User: The target is an IstB-like ATP-binding domain-containing protein from Bacillaceae: MMNELMIERLKKLGWYHAAHQLDHLLEDASRDNVSYSEFLNTIVLQEIEYQESQQLEKRMKRAKLPYMKTIHDFDFSFQPSISKKG

The starting binder is a nanobody: EVQLVESGGGLVQPGGSLRLSCTTSTSIRIFYGLGWYRQAPGKQRELVASIRALGRTNYADSMKGRFTISRDNARNTVFLEMNNLTTEDTAVYYCNAEVLVSSDEPVDYWGQGTQVTVSS

This is the structural model for those sequences.
């Protein structure tokens, strides 16, 4: 089934995850007689959760920029090849 | 940075059962496919079972009727129920998650694996 126009519309909305899943979700829904409501809920929830995970990742990266990811407080790391300083 | 952690492996006698779990660090709803693969020493990794976003399952022929894949979206967990195990089921079992991020290529994520050993 060709869904190219719908894919373009999803991309115009910025729903890139849904655009990439659309053909496979439609195929599965048709084969397994998934209700319209269940199909719509699935594709919308996937997009919401995908976009939220991308925004959270960006916020976590920004929050960590001024913080070194390694613990370098003096007194004992478990890295015997590198000496610690306080 | 999707992380997958398997658990539930171990030693079991022939005819026994095990339940494997795979917990993800993100929602499992976003994946096109979730699955279990296994690899025995000296053999290639093979599909055991998979489940897609709308619930469609697929099983390798030798696992049909003995293994059941399922998922719990609220707990971000995928399960493999394994029954009537034989020594031929001895392998490392890997959780896999696949997401379509472009029209051309899926991205796969793998766990570290959990050992299942079936011996008398």
């Amino acid at each position: 089934m060709m869904n190219e126009l719908m894919i373009e519309r999803l991309k115009k909305l910025g729903w890139y995850h849904a655009a990439h899943q659309l053909d496979h979700l439609l195929e599965d829904a048709s084969r397994d007689n998934v209700s319209y409501s269940e199909f719509l809920n699935t594709i919308v929830l996937q997009e919401i959760e995908y976009q939220e995970s991308q925004q959270l990742e960006k916020r976590m990266k920004r929050a960590k920029l001024p913080y070194m990811k390694t613990i370098h407080d003096f007194d004992f790391s478990f890295q015997p090849s590198i000496s610690k300083k306080g | 940075e999707v992380q997958l952690v398997e658990s539930g492996g171990g030693l079991v006698q022939p005819g026994g059962s095990l339940r494997l779990s795979c917990t993800t660090s993100t929602s499992i709803r976003i994946f096109y496919g979730l699955g279990w693969y296994r690899q025995a020493p000296g053999k290639q990794r093979e599909l055991v079972a998979s489940i897609r976003a709308l619930g469609r399952t697929n099983y390798a022929d030798s696992m049909k009727g003995r293994f059941t894949i399922s998922r719990d979206n609220a707990r971000n967990t995928v399960f493999l129920e394994m029954n009537n195990l034989t020594t031929e089921d001895t392998a490392v079992y890997y959780c896999n998650a696949e997401v379509l991020v472009s029209s051309d290529e899926p991205v796969d994520y793998w766990g570290q694996g959990t050992q299942v050993t079936v011996s008398s």

Where do they meet?

Reply: On a mostly helical surface running from the target's His17 to Tyr50. Numbering is sequential along each chain, not an antibody scheme. All structures and binding effects here are computed, not measured. Each mutant is compared with the best design so far, the reference.

User: In the binder's CDR1, Ser27 hydrogen-bonds to the target's Glu49, while Ile30 rests on Glu49 and Tyr50 and makes a backbone hydrogen bond to His17. Imagine a mutant with S27R and I30T. How would its affinity compare?

Reply: Far lower, the model predicts, with no reliable pose. Losing isoleucine's hydrophobic contact may matter, but the two swaps can't be separated.

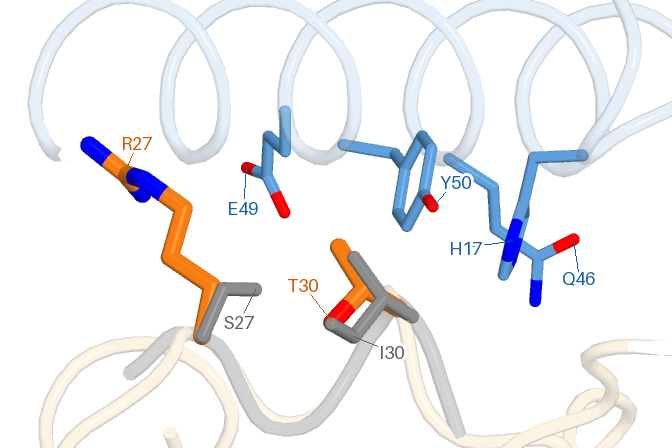
S27R and I30T overlaid on the earlier pose near the target's Glu49 and Tyr50, with old side chains gray, new ones orange and target residues blue. Here and below, any dashes link polar atoms that lie close in one sampled model; the description keeps to bonds found in a majority of the models.

User: Val101 in CDR3 makes a backbone hydrogen bond to the target's His20. What's the likely effect of V101I?

Reply: Likely no real change in predicted binding. Isoleucine only grazes His20, and the binder's Leu100 loses its contact there, apparently at little cost.

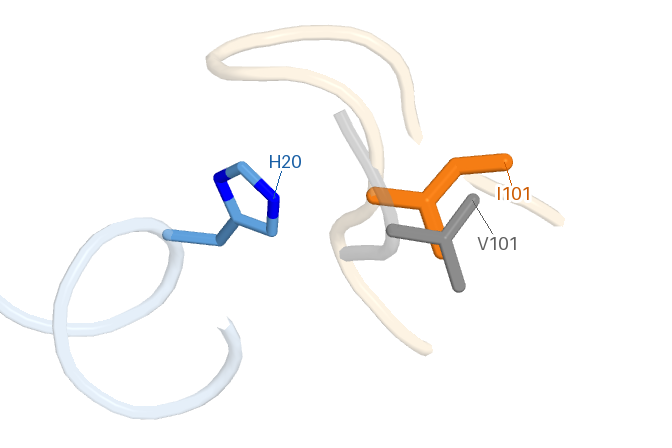
V101I beside the target's His20.

User: Leu54 in CDR2 sits against the target's Leu25, Asp28, Ala29, Val34 and Thr42. My colleague thinks L54F binds more poorly. Is that true?

Reply: No, it is predicted to bind more strongly and becomes the reference. The pose shifts, and phenylalanine keeps those neighbours while reaching the target's Glu38 and Phe39, probably filling this partly hydrophobic pocket better. The binder's Ile30 also settles against His17.

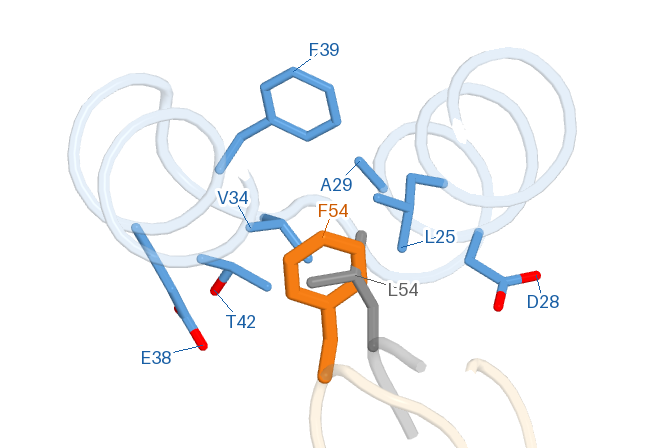
L54F among the target's Leu25, Val34, Glu38 and Phe39.

User: Arg29 in CDR1 touches the target's Leu45, salt-bridges to Glu49 and bonds to Gln46 through the backbone. What's R29M likely to do to binding?

Reply: Little, by prediction. Methionine keeps the Leu45 and Gln46 contacts. The salt bridge goes, as does Ser27's hydrogen bond to Glu49, so those links seem dispensable.

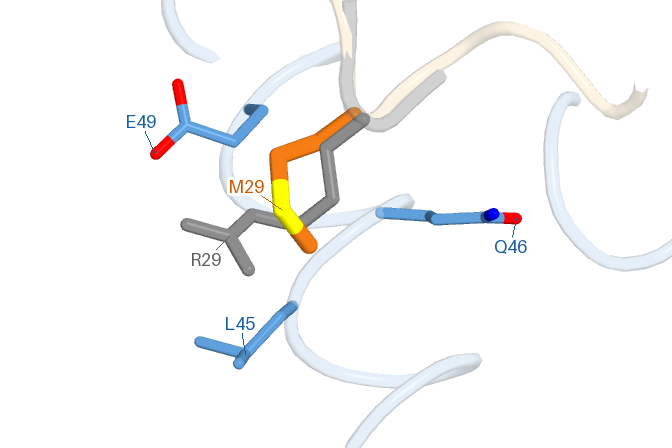
R29M with the target's Leu45, Gln46 and Glu49.

User: Ile30 lies against the target's His17, Glu49 and Tyr50, and Leu100 against His20, Gln21 and His24. Is I30S with L100V expected to enhance or reduce affinity?

Reply: It is expected to reduce it sharply, and no dependable pose emerges. Both swaps shrink hydrophobic side chains, so either or both could be responsible.

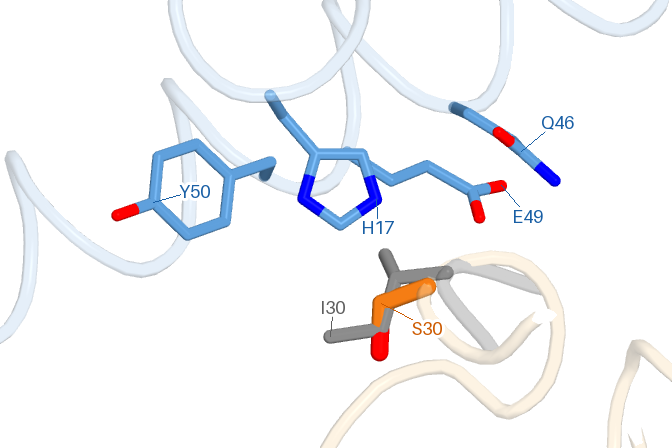
I30S overlaid on the earlier pose near the target's His17, Glu49 and Tyr50.

User: Ser102 in CDR3 just brushes the target's His20. How would a mutant differing only by S102R compare?

Reply: Its predicted affinity is comparable. Arginine also only brushes His20, suggesting a peripheral position, though the binder's Leu100 loses its packing against Gln21.

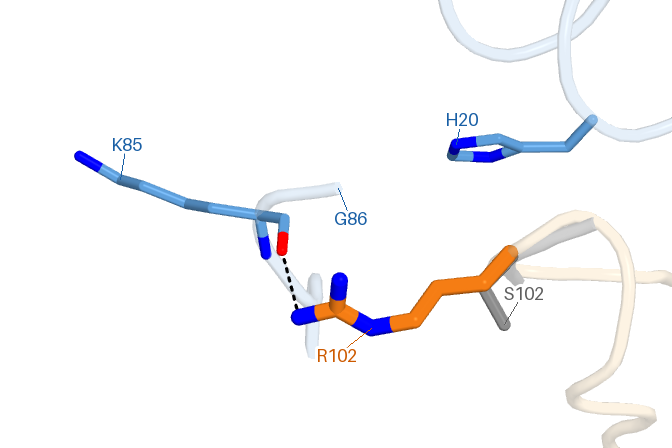
S102R with the target's His20, Lys85 and Gly86.

User: Val101 has its backbone bond to the target's His20, and Asp108, also in CDR3, has no lasting contact. What's the likely effect of V101T with D108L?

Reply: Predicted binding stays about level, despite a shifted pose. Threonine skims His20, Leu108 finds no partner, and Ile30 loses its packing on His17. Neither new side chain seems to contribute much.

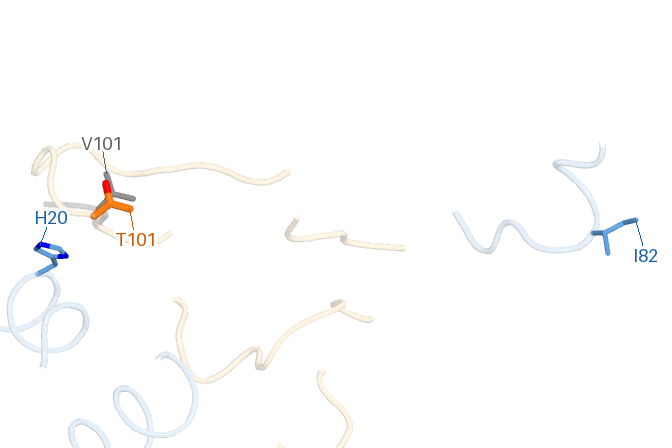
V101T with the target's His20 and Ile82.

User: Phe54 occupies the target's pocket around Leu25, Val34 and Phe39. Is my colleague right that F54H binds more poorly?

Reply: Yes, much more poorly in the predictions, which give no trustworthy pose. Histidine keeps a ring, but is probably too polar for those hydrophobic neighbours.

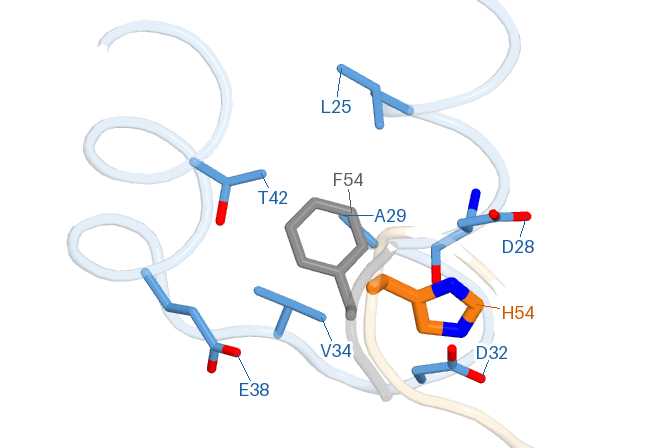
F54H overlaid on the earlier pose near the target's Leu25, Ala29 and Val34.

User: In CDR1, Phe31 grazes the target's Gln46 and Gly33 makes no steady contact. What are F31Y and G33T together likely to do?

Reply: They enhance predicted binding, and both are carried forward. Neither gains a contact itself, but Tyr32 between them now lies against the target's Leu25 and Asp28 and hydrogen-bonds to Asp28. The pair may position that tyrosine better, though neither swap can be credited alone.

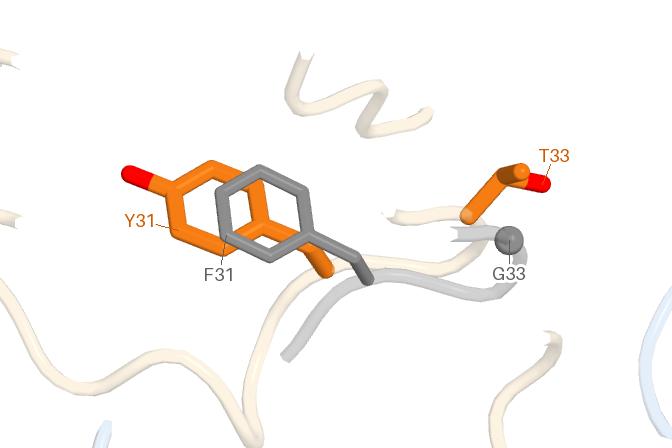
F31Y and G33T, with no target residue near enough to draw.

User: Leu100 now touches the target's Gln21 and His24, with a backbone bond to Gln21. Is L100Y expected to be enhancing or reducing?

Reply: It is expected to be enhancing, and becomes the reference. In a shifted pose, tyrosine keeps the backbone bond and rests against His20 and His24, while the binder's Ser103 gains a backbone bond to His24. A broad aromatic ring plausibly suits the two histidines.

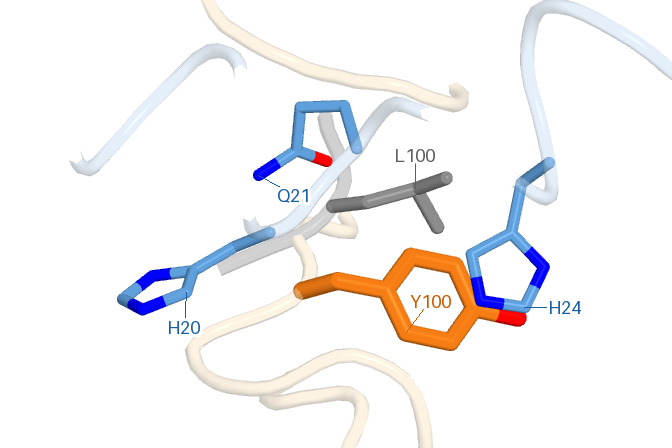
L100Y with the target's His20, Gln21 and His24.

User: Imagine Y100Q, replacing that ring against the target's His20 and His24. How would affinity compare?

Reply: It is predicted to be lower. Glutamine touches both histidines and even hydrogen-bonds to His24, and the binder's Arg56 gains a salt bridge to Asp28. But the pose moves and Tyr32 loses Leu25 and Asp28. The new polar links apparently don't repay those losses.

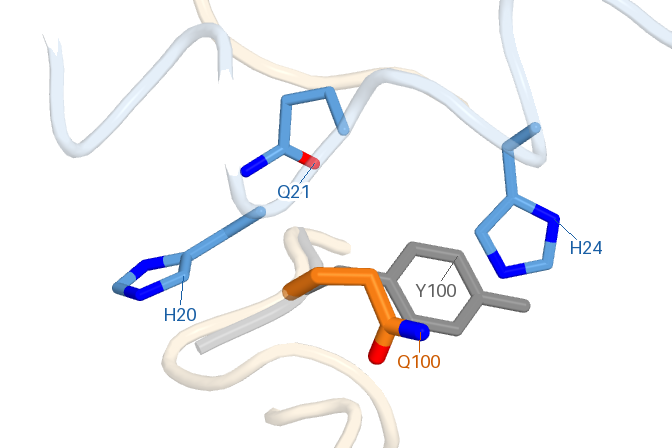
Y100Q with the target's His20, Gln21 and His24.

User: Arg56 in CDR2 leans on the target's Asp32. What's the likely effect of R56L?

Reply: A loss in predicted binding. Leucine hardly reaches Asp32, the pose shifts, and Ile30 loses its packing on His17. A long, positive side chain probably suits this acidic spot better.

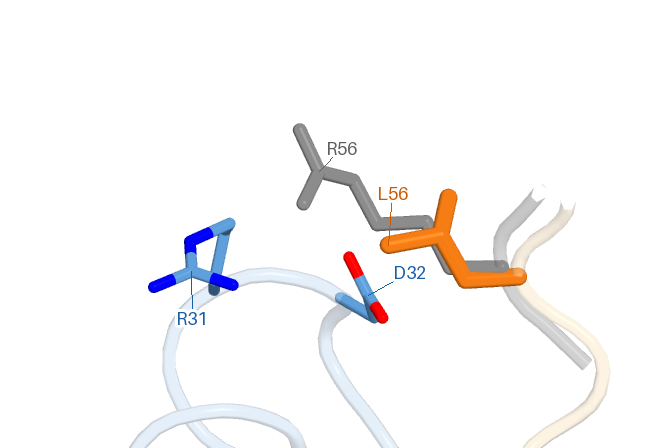
R56L near the target's Arg31 and Asp32.

User: Val99 in CDR3 lightly touches the target's His17 and Gln21. My colleague thinks V99N binds more poorly. What's your opinion?

Reply: The predictions agree: it binds far more poorly, with no reliable pose. Such slight contacts don't explain that. Asparagine might disturb the loop's shape.

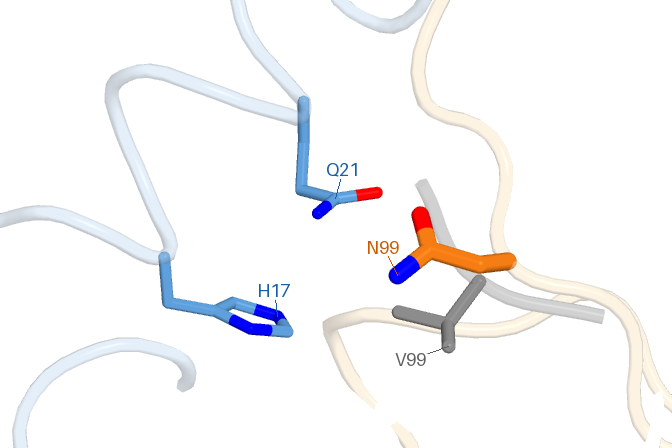
V99N overlaid on the earlier pose near the target's His17 and Gln21.

User: Phe54 fills its pocket, and Ser103 in CDR3 has a backbone bond to the target's His24. What's F54P with S103T likely to do?

Reply: Greatly diminish predicted binding. In the shifted pose, proline has no lasting target contact, while threonine keeps the His24 bond and adds the target's Ile7. The emptied pocket is the likelier cause, though the swaps come together.

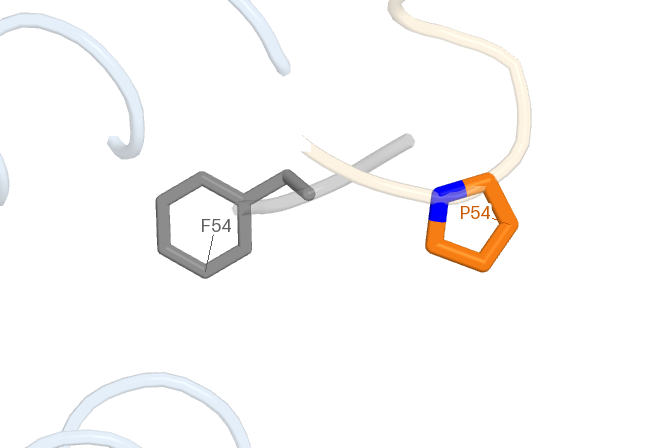
F54P with the old binder overlaid on the new pose and no target residue near enough to draw.

User: Tyr100 rests on the target's His20 and His24. Is Y100G expected to enhance or reduce affinity?

Reply: A large reduction is expected. Glycine keeps only the backbone bond to Gln21. As the pose moves, the binder's Tyr32 loses Leu25, Phe54 loses Glu38 and Val101 loses its His20 bond, suggesting that the ring steadies the wider interface.

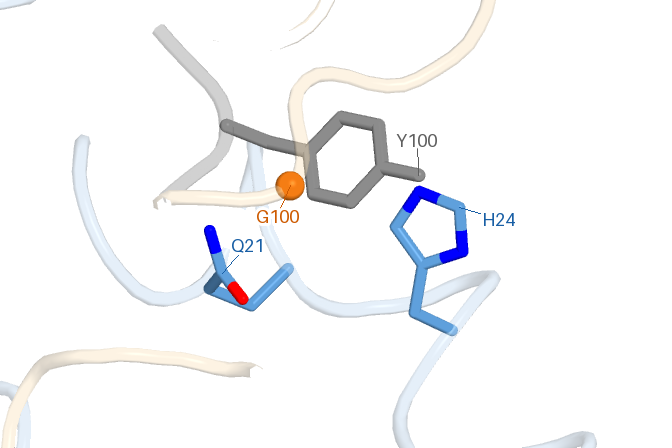
Y100G near the target's Gln21 and His24, with the old binder overlaid on the new pose.

User: Phe54 spans the target's pocket from Leu25 to Glu38 and Phe39. Imagine reversing the earlier swap with F54L. How would that compare?

Reply: Predicted affinity is roughly unchanged, so Phe54 stays. The pose shifts, and leucine keeps every pocket contact except Glu38, now reaching Phe39 too. Phenylalanine's earlier advantage seems to depend on the rest of the binder.

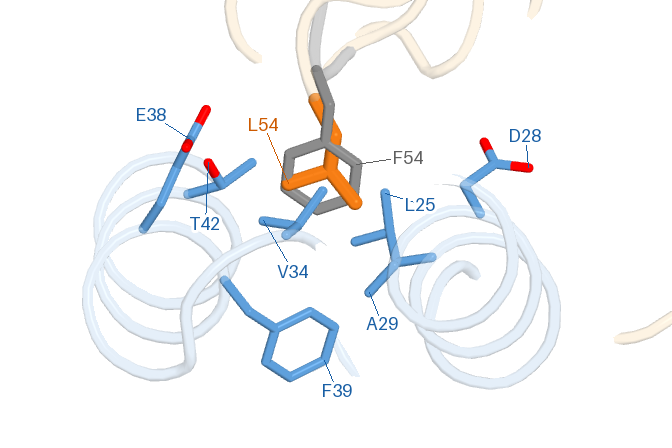
F54L among the target's Leu25, Val34, Glu38 and Phe39.

User: Back to Val99 and its light contact with the target's His17 and Gln21: what's the likely effect of V99K?

Reply: No real change is predicted. The pose moves, and lysine brushes those two and Tyr50. Polarity alone therefore can't explain the asparagine result. Lysine's long aliphatic stem may stand in for valine.

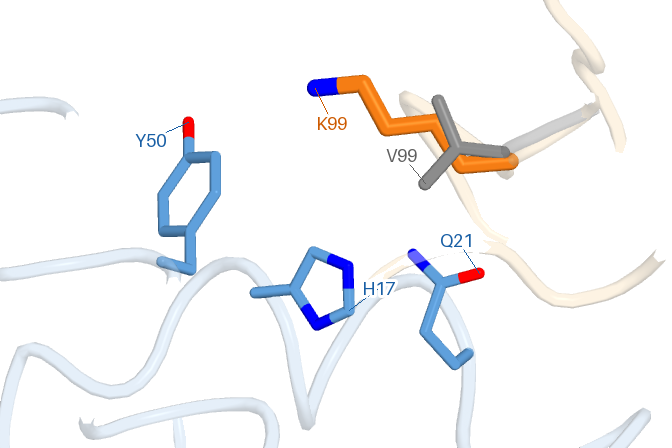
V99K near the target's His17, Gln21 and Tyr50, with the old binder overlaid on the new pose.

User: Ile30 nestles against the target's His17, Glu49 and Tyr50. Does I30Q bind more poorly, as my colleague suspects?

Reply: Yes, according to the predictions. Glutamine keeps the backbone bond to His17 but loses the packing on all three. This spot appears to favor a hydrophobic side chain, which also fits the paired mutants carrying threonine or serine here.

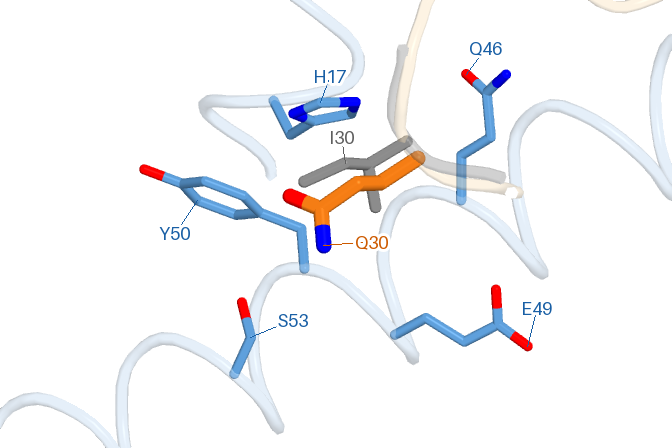
I30Q with the target's His17, Glu49 and Tyr50.

User: Which design comes out best, and what does this target want?

Reply: The best carries F31Y, G33T, L54F and L100Y. It has a confidently modelled interface and is predicted to bind far better than the starting nanobody: EVQLVESGGGLVQPGGSLRLSCTTSTSIRIYYTLGWYRQAPGKQRELVASIRAFGRTNYADSMKGRFTISRDNARNTVFLEMNNLTTEDTAVYYCNAEVYVSSDEPVDYWGQGTQVTVSS

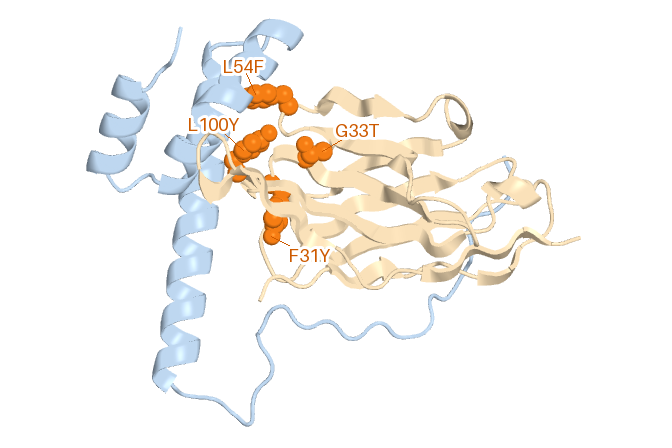
The final complex, with the target pale blue, the binder pale orange and side chains that differ from the start as orange spheres.

The predictions favor three anchors on the binder: hydrophobic Ile30 against the target's His17 and Tyr50, phenylalanine or leucine at 54 in the pocket around Leu25, Val34 and Phe39, and aromatic Tyr100 against His20 and His24. In support, they favor Tyr32 on the target's Leu25 and Asp28, flanked by Tyr31 and Thr33, and Arg56 beside the target's Asp32.

Binder positions 29, 101, 102 and 108 tolerate the swaps tried, without predicted gain. The predictions argue against small or polar replacements at the anchors, leucine at 56 and asparagine at 99.